Swapping side chains on a minibinder for a Streptomyces methyltransferase domain protein

The target is a methyltransferase domain-containing protein from Streptomyces: MWCTPCAPGGAASCDTAMLGAAAERAAAAGLTDLITCVEADVNALPAEVARGAFDVVLCHNLLQYVDDVRRTLAASLAPLRPSGLFSVMAINRHSAPLTAAVRAMDLRAATAALDTDQARTQMFDSVLTLHTAEEITRHLSDLGCQDLRHYGIRNVCDYITDDARKHGPAFYADLERLELALTARHPYMHTARLFQLTARKHA

The starting binder has 79 residues: MDDVIIFKVKVGDHSVAMVADPDDEDMLQIALMSFSNKNPSFKLPAPKRDKDDDDDDQDDFVREIPRFHILRDDDDDDF

Predicted starting complex, target first:
């Protein structure tokens, strides 16, 4: 809820209200000197970001919402220092048939999901474009990144639909142990709900 | 979408940028969890669920478990 309360209904800048809410949550947690927020246009990053020379850049849960994946990846890499660590994580297109079959129990949708990169959200009937680790690996390699590594994130968790059992501490501990064992293990990581790639920016 | 929010985060001696969707309510929570996982002397409140019914649908797309995999410090070859 840290970005939800744009209370006054002024539609002009919900982004400003979100930045204020994020700053308040960081202050409440005693993290003001460790976390700051900057609103930016991905096509024109502010100089303070572009010159940041960050040790690590995370691009997580973003790519399914962007119009131009390559440009977003290039812009995200720009503030990273040479040889810095980049991490991208996104909804895995290869999980869509399994999600439809197992969670929605809709086998026709599961079959259709094999041949499309589009997924429909449940809340607003919107359509997302889903990506694969293979595609993003190619983009990162074309951008000069090195030492690429692939991880499956939430390999099993999202296919277990008994939420009450997942909240049990012993079951959850065993689930975490299994997820860590699967995350870089062929073939299981390839149908995880999310893929994560890590890479080093060129020197 | 062209607009992003960038969280500039300090994790120990490392400077981190998190590039996020402006509407992503979970990214600040992920940043807070990252400090809990990477800096054990720095404790954060447990995440609260402020969602009741409608937000559960969104969790299917963006929730990640285990979250510590984002900033894993095990042998430094996974980060």
């Amino acid at each position: 809820m840290w970005c939800t309360p744009c209370a006054p209904g002024g539609a002009a800048s919900c982004d400003t209200a979100m930045l204020g809410a994020a700053a308040e949550r960081a202050a409440a947690a005693g993290l003001t000197d460790l976390i700051t927020c900057v609103e930016a246009d991905v096509n024109a990053l502010p100089a303070e970001v572009a010159r940041g020379a960050f040790d690590v850049v995370l691009c997580h849960n973003l790519l399914q919402y962007v119009d131009d994946v390559r440009r977003t990846l290039a812009a995200s890499l720009a503030p990273l220092r040479p040889s810095g660590l980049f991490s991208v994580m996104a909804i895995n297109r290869h999980s869509a048939p399994l999600t439809a079959a197992v969670r929605a129990m809709d086998l026709r949708a599961a079959t259709a999901a094999l041949d499309t990169d589009q997924a429909r959200t449940q809340m607003f009937d919107s359509v997302l474009t889903l990506h694969t680790a293979e595609e993003i690996t190619r983009h990162l390699s074309d951008l000069g990144c090195q030492d690429l590594r692939h991880y499956g994130i939430r390999n099993v968790c999202d296919y277990i639909t008994d939420d009450a059992r997942k909240h049990g501490p012993a079951f959850y501990a065993d689930l975490e142990r299994l997820e860590l064992a699967l995350t870089a293990r062929h073939p299981y990581m390839h149908t995880a709900r999310l893929f994560q790639l890590t890479a080093r920016k060129h020197a | 979408m062209d607009d992003v929010i960038i969280f500039k985060v300090k994790v120990g001696d490392h400077s981190v940028a998190m590039v996020a969707d402006p509407d992503d309510e979970d990214m600040l929570q992920i940043a807070l969890m990252s400090f809990s996982n990477k800096n054990p002397s720095f404790k954060l409140p447990a995440p609260k669920r402020d969602k009741d019914d409608d937000d559960d649908d969104q969790d299917d797309f963006v929730r990640e478990i285990p979250r510590f995999h984002i900033l894993r410090d095990d042998d430094d070859d996974d980060f």

The binder's first strand pairs backbone to backbone with the target from Leu34 to Val42, and its second with the target's Asp55 to Leu58. Its first helix lies by the target's Arg25 and Leu31, its second near the target's Glu179. All structures and binding changes here are computed, not measured. Below, swapped residues belong to the binder, and the partners they touch belong to the target.

Trial 1 swaps lysine 8 to phenylalanine and glutamate 25 to glutamine. Lys8, in the first strand, pairs with Thr36 and rests on Phe54; Glu25 only grazes the target. The variant is predicted to bind far more weakly. No reliable pose emerges, perhaps because a rigid ring fits poorly where flexible lysine lay.

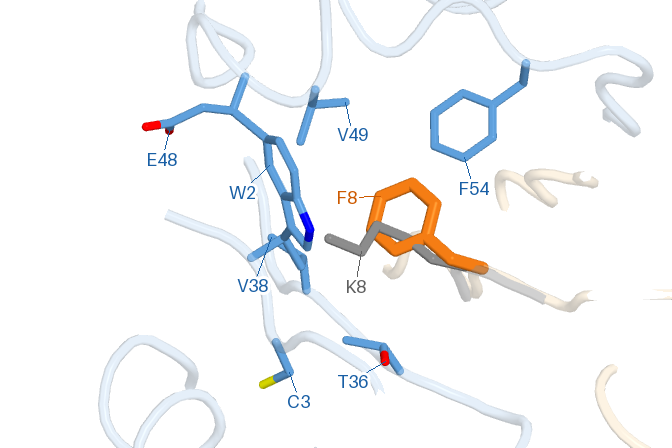
Lysine 8 to phenylalanine near the target's Thr36 and Phe54, with the old side chain gray, the new orange and target residues blue. Each close-up shows one of several predicted models, with close polar atoms joined by dashes; the text follows the consensus of the predictions, so the two can differ.

Trial 2 swaps valine 4 to isoleucine, phenylalanine 42 to leucine and arginine 63 to proline. Only Val4 has steady partners, Ala40 and Val42. In predicted binding, this is a step backward. Ile4 keeps those partners, but hydrogen bonds to the target's Asn43 and Arg25 disappear. Proline may disturb the second helix.

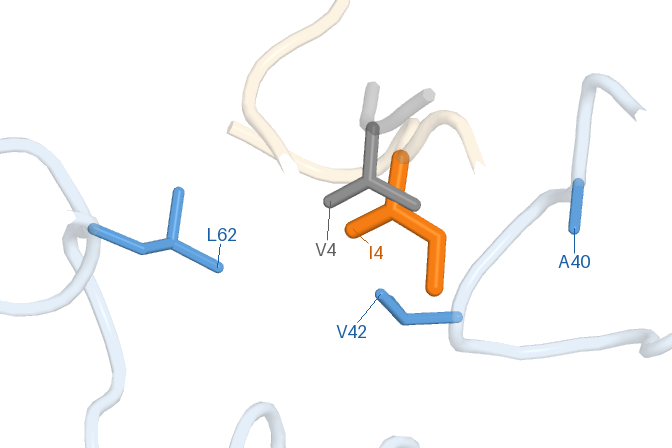
Valine 4 to isoleucine near the target's Ala40, Val42 and Leu62.

Trial 3 swaps phenylalanine 42 to glutamine and aspartate 76 to glutamate, both at loop positions without steady contacts. These swaps leave modelled binding about as it is. The pose shifts and Glu76 brushes Gln122, probably too lightly to matter.

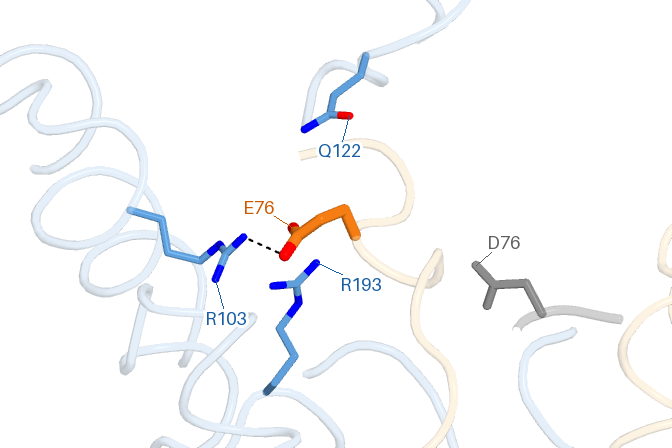
Aspartate 76 to glutamate near the target's Gln122, with the old binder overlaid on the new pose.

Trial 4 swaps aspartate 21 to tyrosine, aspartate 59 to phenylalanine and aspartate 60 to glutamate. Only Asp21 has a partner, Tyr65. The variant is expected to roughly keep the starting affinity. Tyr21 adds Leu62 and the second helix gains contacts, so extra contact alone does not explain the outcome.

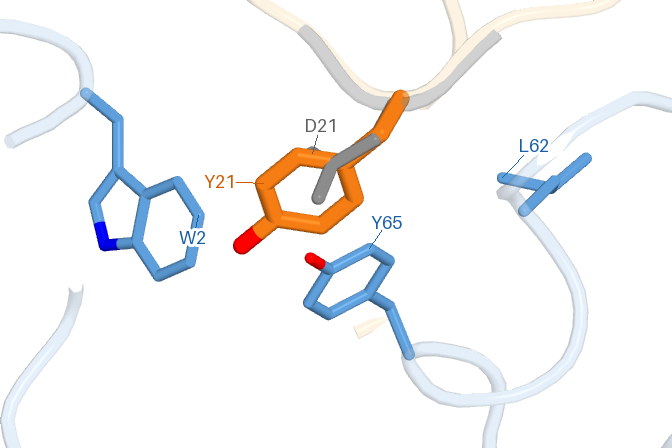
Aspartate 21 to tyrosine near the target's Leu62 and Tyr65.

Trial 5 swaps isoleucine 6 to valine and serine 15 to arginine, one in each strand. Ile6 touches Val49, while Ser15 hydrogen-bonds to Asp55. The short version: better predicted binding, and this becomes the current lead. Val6 keeps the old contacts. Arg15 gives up serine's side-chain bonds but lies against Phe54 and reaches the Gly52 backbone, and the binder's Lys8 gains a salt bridge to Glu48. Arginine's long stem and polar tip may suit this spot, though neither swap is tested alone.

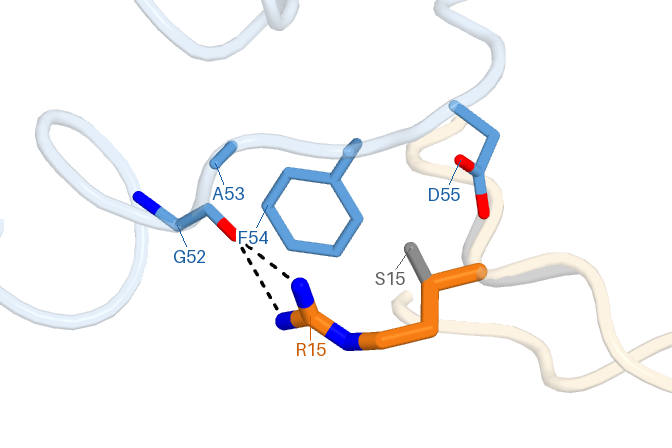
Serine 15 to arginine near the target's Gly52, Phe54 and Asp55.

Trial 6 swaps aspartate 3 to lysine, isoleucine 5 to leucine and glutamine 29 to asparagine. The first two skim the target's strand; Gln29 hydrogen-bonds to Arg25. Here computed binding holds about steady. Lys3 meets Glu39, Leu5 packs against Leu19, Cys37 and Glu39, and Asn29 keeps the bond. Losing the salt bridge from the binder's Lys8 may offset the gains.

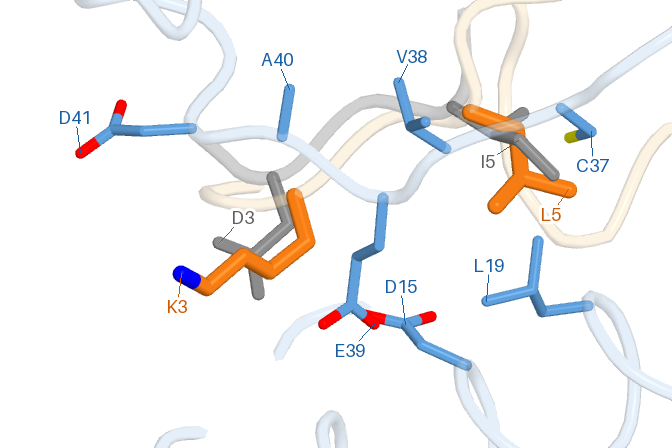
Aspartate 3 to lysine and isoleucine 5 to leucine near the target's Leu19, Cys37 and Glu39.

Trial 7 swaps aspartate 2 to phenylalanine, leucine 32 to glutamate and aspartate 76 to leucine. Asp2 pairs with Val42 near the like-charged Asp67, Leu32 touches Leu31 and Ile35, and Asp76 is free. The prediction marks this variant as affinity-lowering. Phe2 finds hydrophobic neighbors, and Glu32 forms a salt bridge with Arg25 but leaves Ile35. A charge on that oily patch may cost more than it earns.

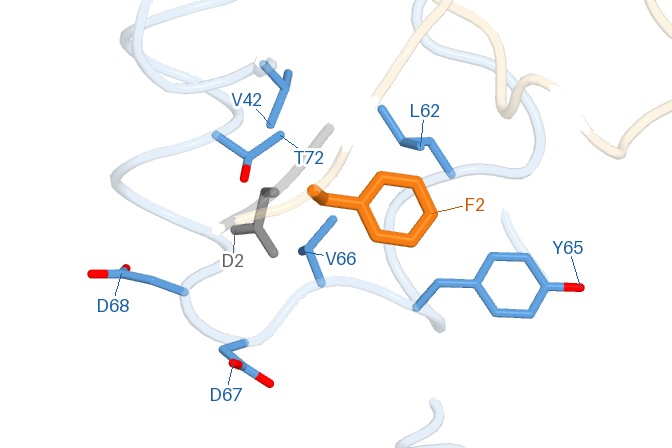
Aspartate 2 to phenylalanine near the target's Leu62, Tyr65 and Val66.

Trial 8 swaps methionine 18 to tyrosine and isoleucine 70 to arginine. Met18, in the second strand, rests on Leu58, and Ile70, in the tail, on Tyr172. For predicted binding, this is a large step backward. The model finds no convincing pose; either the bulkier ring or the new charge could spoil hydrophobic packing.

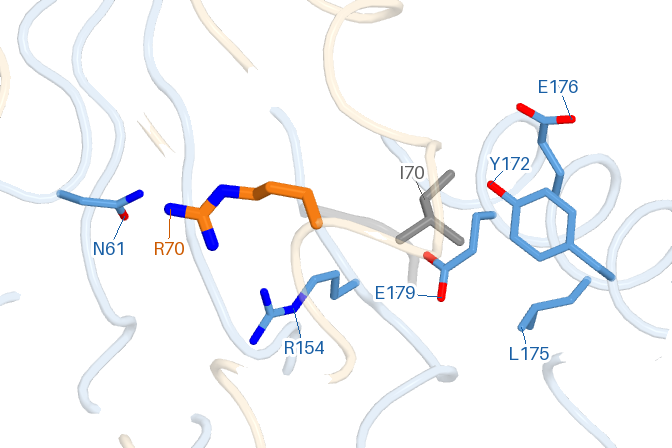
Isoleucine 70 to arginine near the target's Tyr172 and Glu176, overlaid on the earlier pose.

Trial 9 swaps alanine 17 to phenylalanine, arginine 67 to leucine and aspartate 73 to serine. Ala17 touches Phe54 while pairing with Val56 and Leu58, Arg67 touches Leu180, and Asp73 has no steady partner. The swaps greatly weaken modelled binding. No pose is dependable, possibly because a ring at position 17 crowds the paired strands.

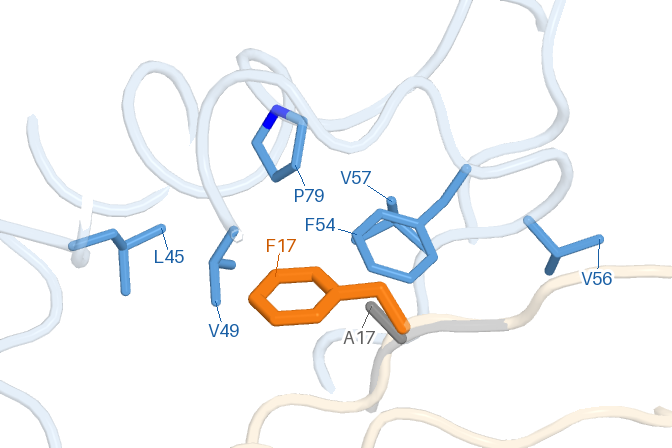
Alanine 17 to phenylalanine near the target's Val49, Phe54 and Val57.

Trial 10 swaps valine 16 to isoleucine, alanine 17 to tyrosine and arginine 72 to tryptophan. Val16 touches Val56, Ala17 touches Phe54, and Arg72 grazes Arg154. The variant is expected to lose affinity. Ile16 adds Leu58, and Tyr17 reaches Val49, Val57 and Pro79, but the binder's Val6 loses Val49. The ring seems to displace existing packing.

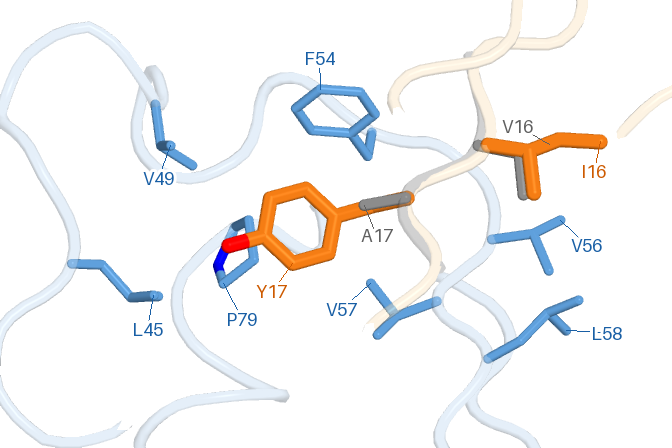
Alanine 17 to tyrosine and valine 16 to isoleucine near the target's Val49, Phe54 and Leu58.

Trial 11 swaps alanine 31 to tryptophan and isoleucine 65 to glutamine, one in each helix. Ala31 lightly meets Ile35, and Ile65 skims Leu58 and His60. In short, the prediction is much worse binding. Without a trustworthy pose, crowding by tryptophan and lost hydrophobic surface are only guesses.

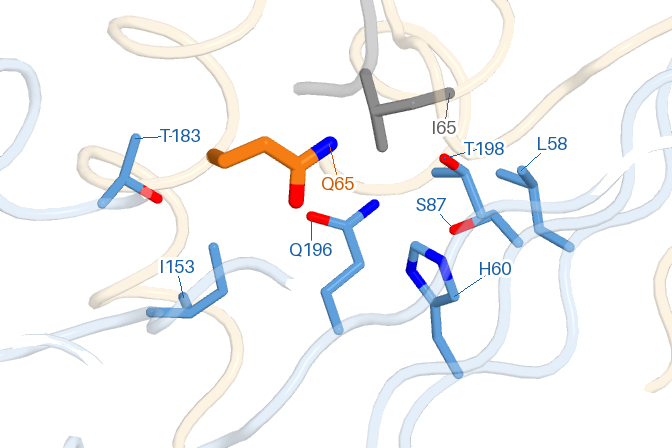
Isoleucine 65 to glutamine near the target's Leu58 and His60, overlaid on the earlier pose.

Trial 12 swaps phenylalanine 7 to tyrosine and alanine 17 to isoleucine, at strand positions touching Cys37 and Phe54 respectively. Here computed binding drops. Both contacts survive and Ile17 adds Val57, but the pose shifts and the binder's Lys8 loses its salt bridge. Every larger residue tried at 17 accompanies a loss, suggesting limited room, though none is tested alone.

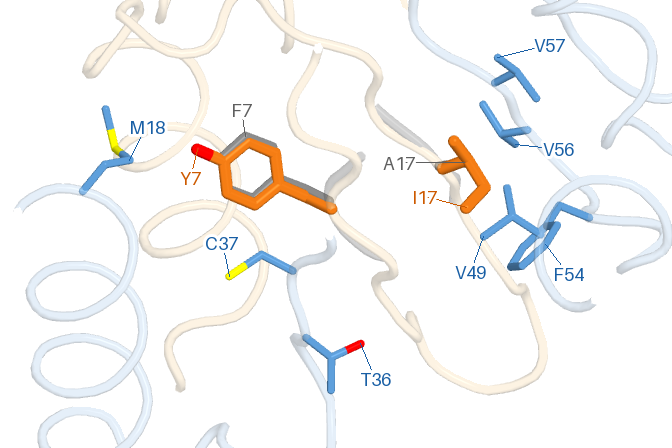
Alanine 17 to isoleucine and phenylalanine 7 to tyrosine near the target's Cys37, Phe54 and Val57.

Trial 13 swaps phenylalanine 7 to leucine, proline 66 to alanine and histidine 69 to glutamine. Phe7 touches Cys37, Pro66 has no steady partner in the current lead, and His69 touches Met89 and bonds through its backbone to Arg154. The variant is predicted to enhance affinity and becomes the current lead. Leu7 keeps Cys37, while Gln69 nestles among Met89, Ile153 and Leu194 and hydrogen-bonds to Arg154. That fit may help, as may replacing proline with helix-friendly alanine.

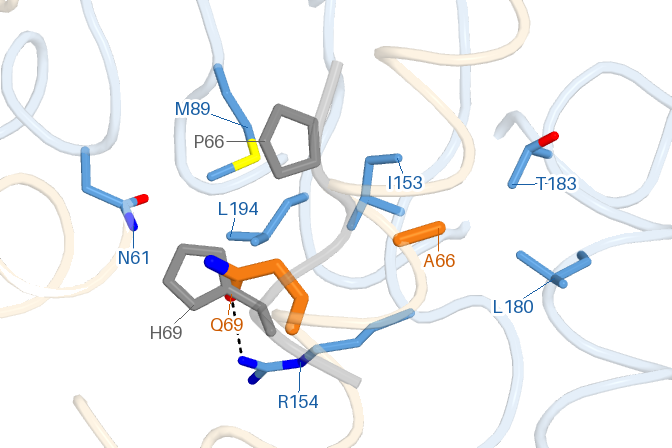
Histidine 69 to glutamine and proline 66 to alanine near the target's Met89, Ile153 and Arg154.

Trial 14 swaps methionine 18 to tyrosine, aspartate 21 to leucine and isoleucine 70 to arginine. Met18 touches Leu58, Asp21 touches Tyr65, and Ile70 lies along Tyr172, Glu176 and Glu179. In predicted binding, this falls far behind the current lead. Tyr18 keeps Leu58 and Leu21 adds Leu62, but Arg70 leaves Tyr172, and the binder's Met27 and Pro45 lose their packing. The pair shared with trial 8 is the likely cause, though its members cannot be separated.

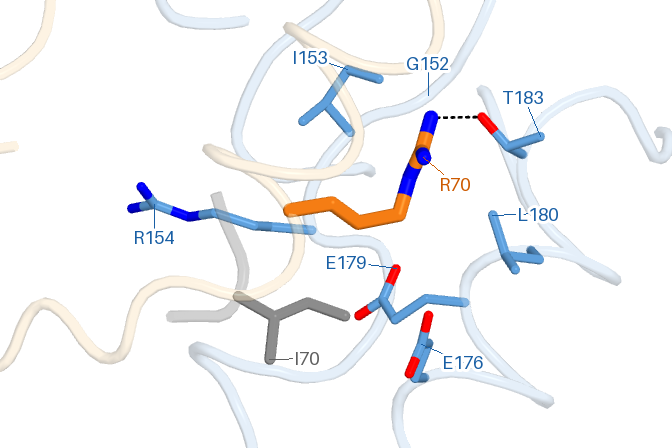
Isoleucine 70 to arginine near the target's Ile153, Glu179 and Leu180.

Trial 15 swaps lysine 10 to tryptophan and proline 45 to phenylalanine. Lys10 pairs with the Leu34 backbone, and Pro45, in a loop, sits on Val56 and Leu85. The swaps sharply weaken modelled binding. The binder has no clear placement, perhaps because the large rings lack room.

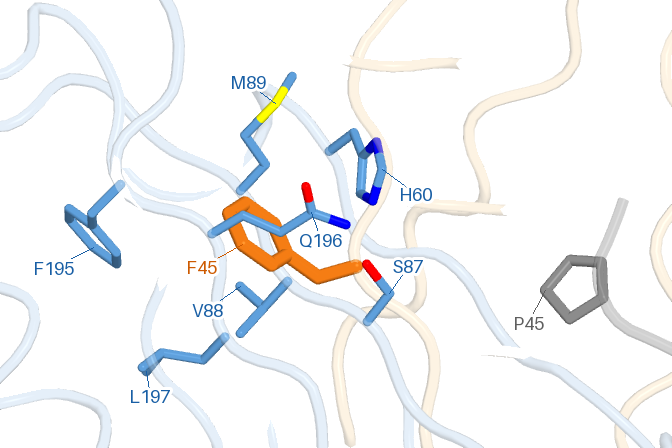
Proline 45 to phenylalanine near the target's His60, Ser87 and Gln196, overlaid on the earlier pose.

Trial 16 swaps valine 6 to tyrosine and arginine 15 to glutamine. Val6 touches Val38 and Val49, while Arg15 reaches Gly52 and Phe54. The variant is expected to lose affinity. Tyr6 finds Ala40, Leu45 and the Ala75 backbone but stops packing against Val38, and the shorter Gln15 misses Gly52. Either loss could matter.

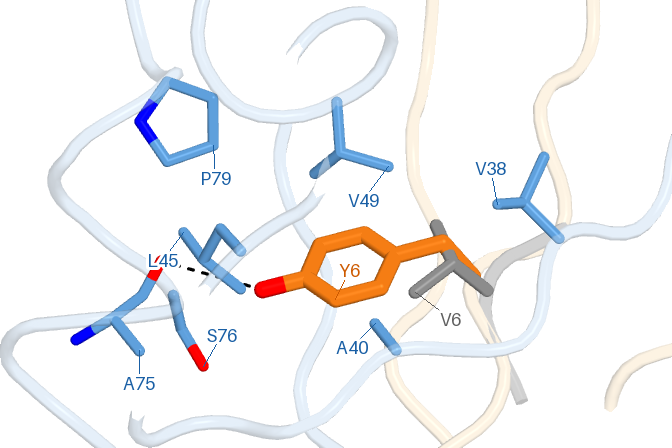
Valine 6 to tyrosine near the target's Val38, Leu45 and Ala75.

Trial 17 swaps aspartate 2 to asparagine, aspartate 54 to glutamine and leucine 71 to valine. Asp2 touches Val42 and Val66 and bonds to the Asp67 backbone, Asp54 forms a salt bridge with Arg200, and Leu71 touches Tyr172. The short version: worse predicted binding. Asn2 bonds to Asn43 instead, Val71 keeps Tyr172, and Gln54 has no steady partner. The lost salt bridge is a plausible cost.

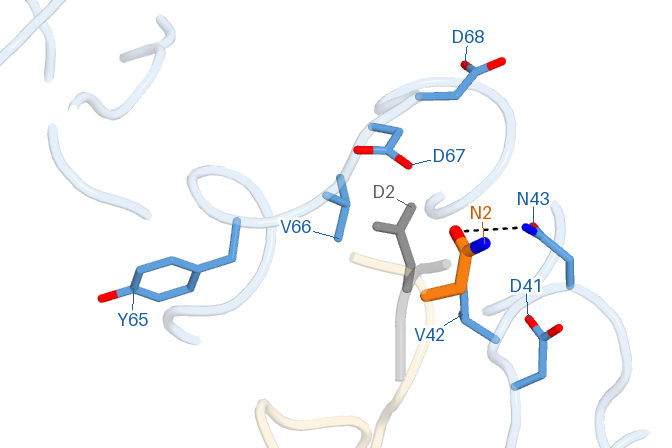
Aspartate 2 to asparagine near the target's Val42, Asn43 and Asp67.

Trial 18 swaps asparagine 39 to arginine, aspartate 55 to glutamate and aspartate 73 to glycine. Of these, only the binder's Asp55 engages the target, forming a salt bridge with Arg149 near the like-charged Asp147. Here computed binding rises, making this the current lead. Glu55 packs against Arg149 without the bridge or the repulsion, Gly73's backbone bonds to Arg103, and Arg39 stays free. The binder's Asp74 gains a salt bridge to Lys166, so glycine's flexibility may help the acidic tail settle.

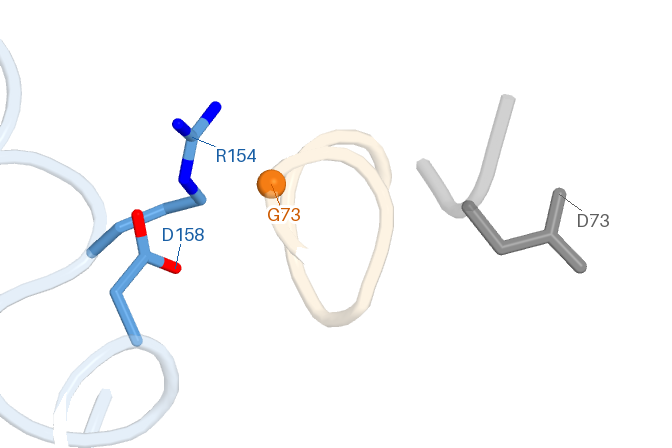
Aspartate 73 to glycine near the target's Arg154 and Asp158, with the old binder overlaid on the new pose.

The best design carries the swaps from trials 5, 13 and 18. It has a confidently modelled interface and is predicted to bind far better than the start: MDDVIVLKVKVGDHRVAMVADPDDEDMLQIALMSFSNKRPSFKLPAPKRDKDDDEDDQDDFVREIARFQILRGDDDDDF

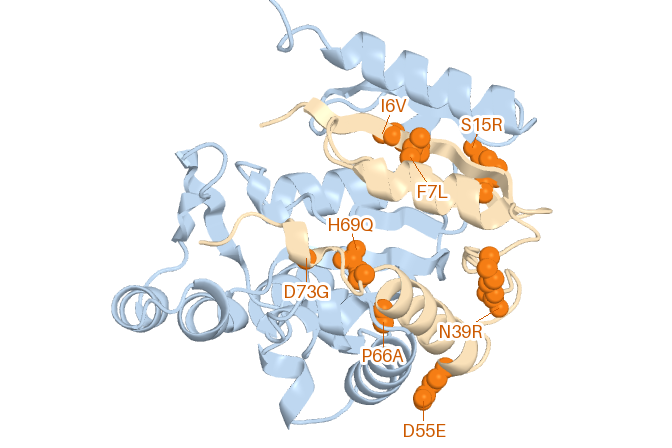
The final complex, with the target pale blue, the binder pale orange and changed side chains as orange spheres.

The predictions favor a binder whose two strands pair with the target's backbone and carry modest hydrophobic side chains: Val4, Val6, Leu7, Val16, Ala17 and Met18. At binder position 15 they favor arginine, long enough to cover the target's Phe54 and reach its Gly52. The binder's Leu32, Phe35 and Pro45 cover oily patches. Its second helix does well without proline, followed by polar Gln69 at the target's Arg154, hydrophobic Ile70 and Leu71 at the target's Tyr172, and a flexible acidic tail facing the target's Arg103, Arg154 and Lys166.

Since every swap came with others, the warnings are inferences too. The predictions disfavor enlarging binder position 17, placing aromatic rings at 6, 8, 10, 18, 31 or 45, adding charge at 32 or 70, and removing the acids at 2 or 54. Against this target, preserving the existing fit appears to matter more than adding contacts with bigger side chains.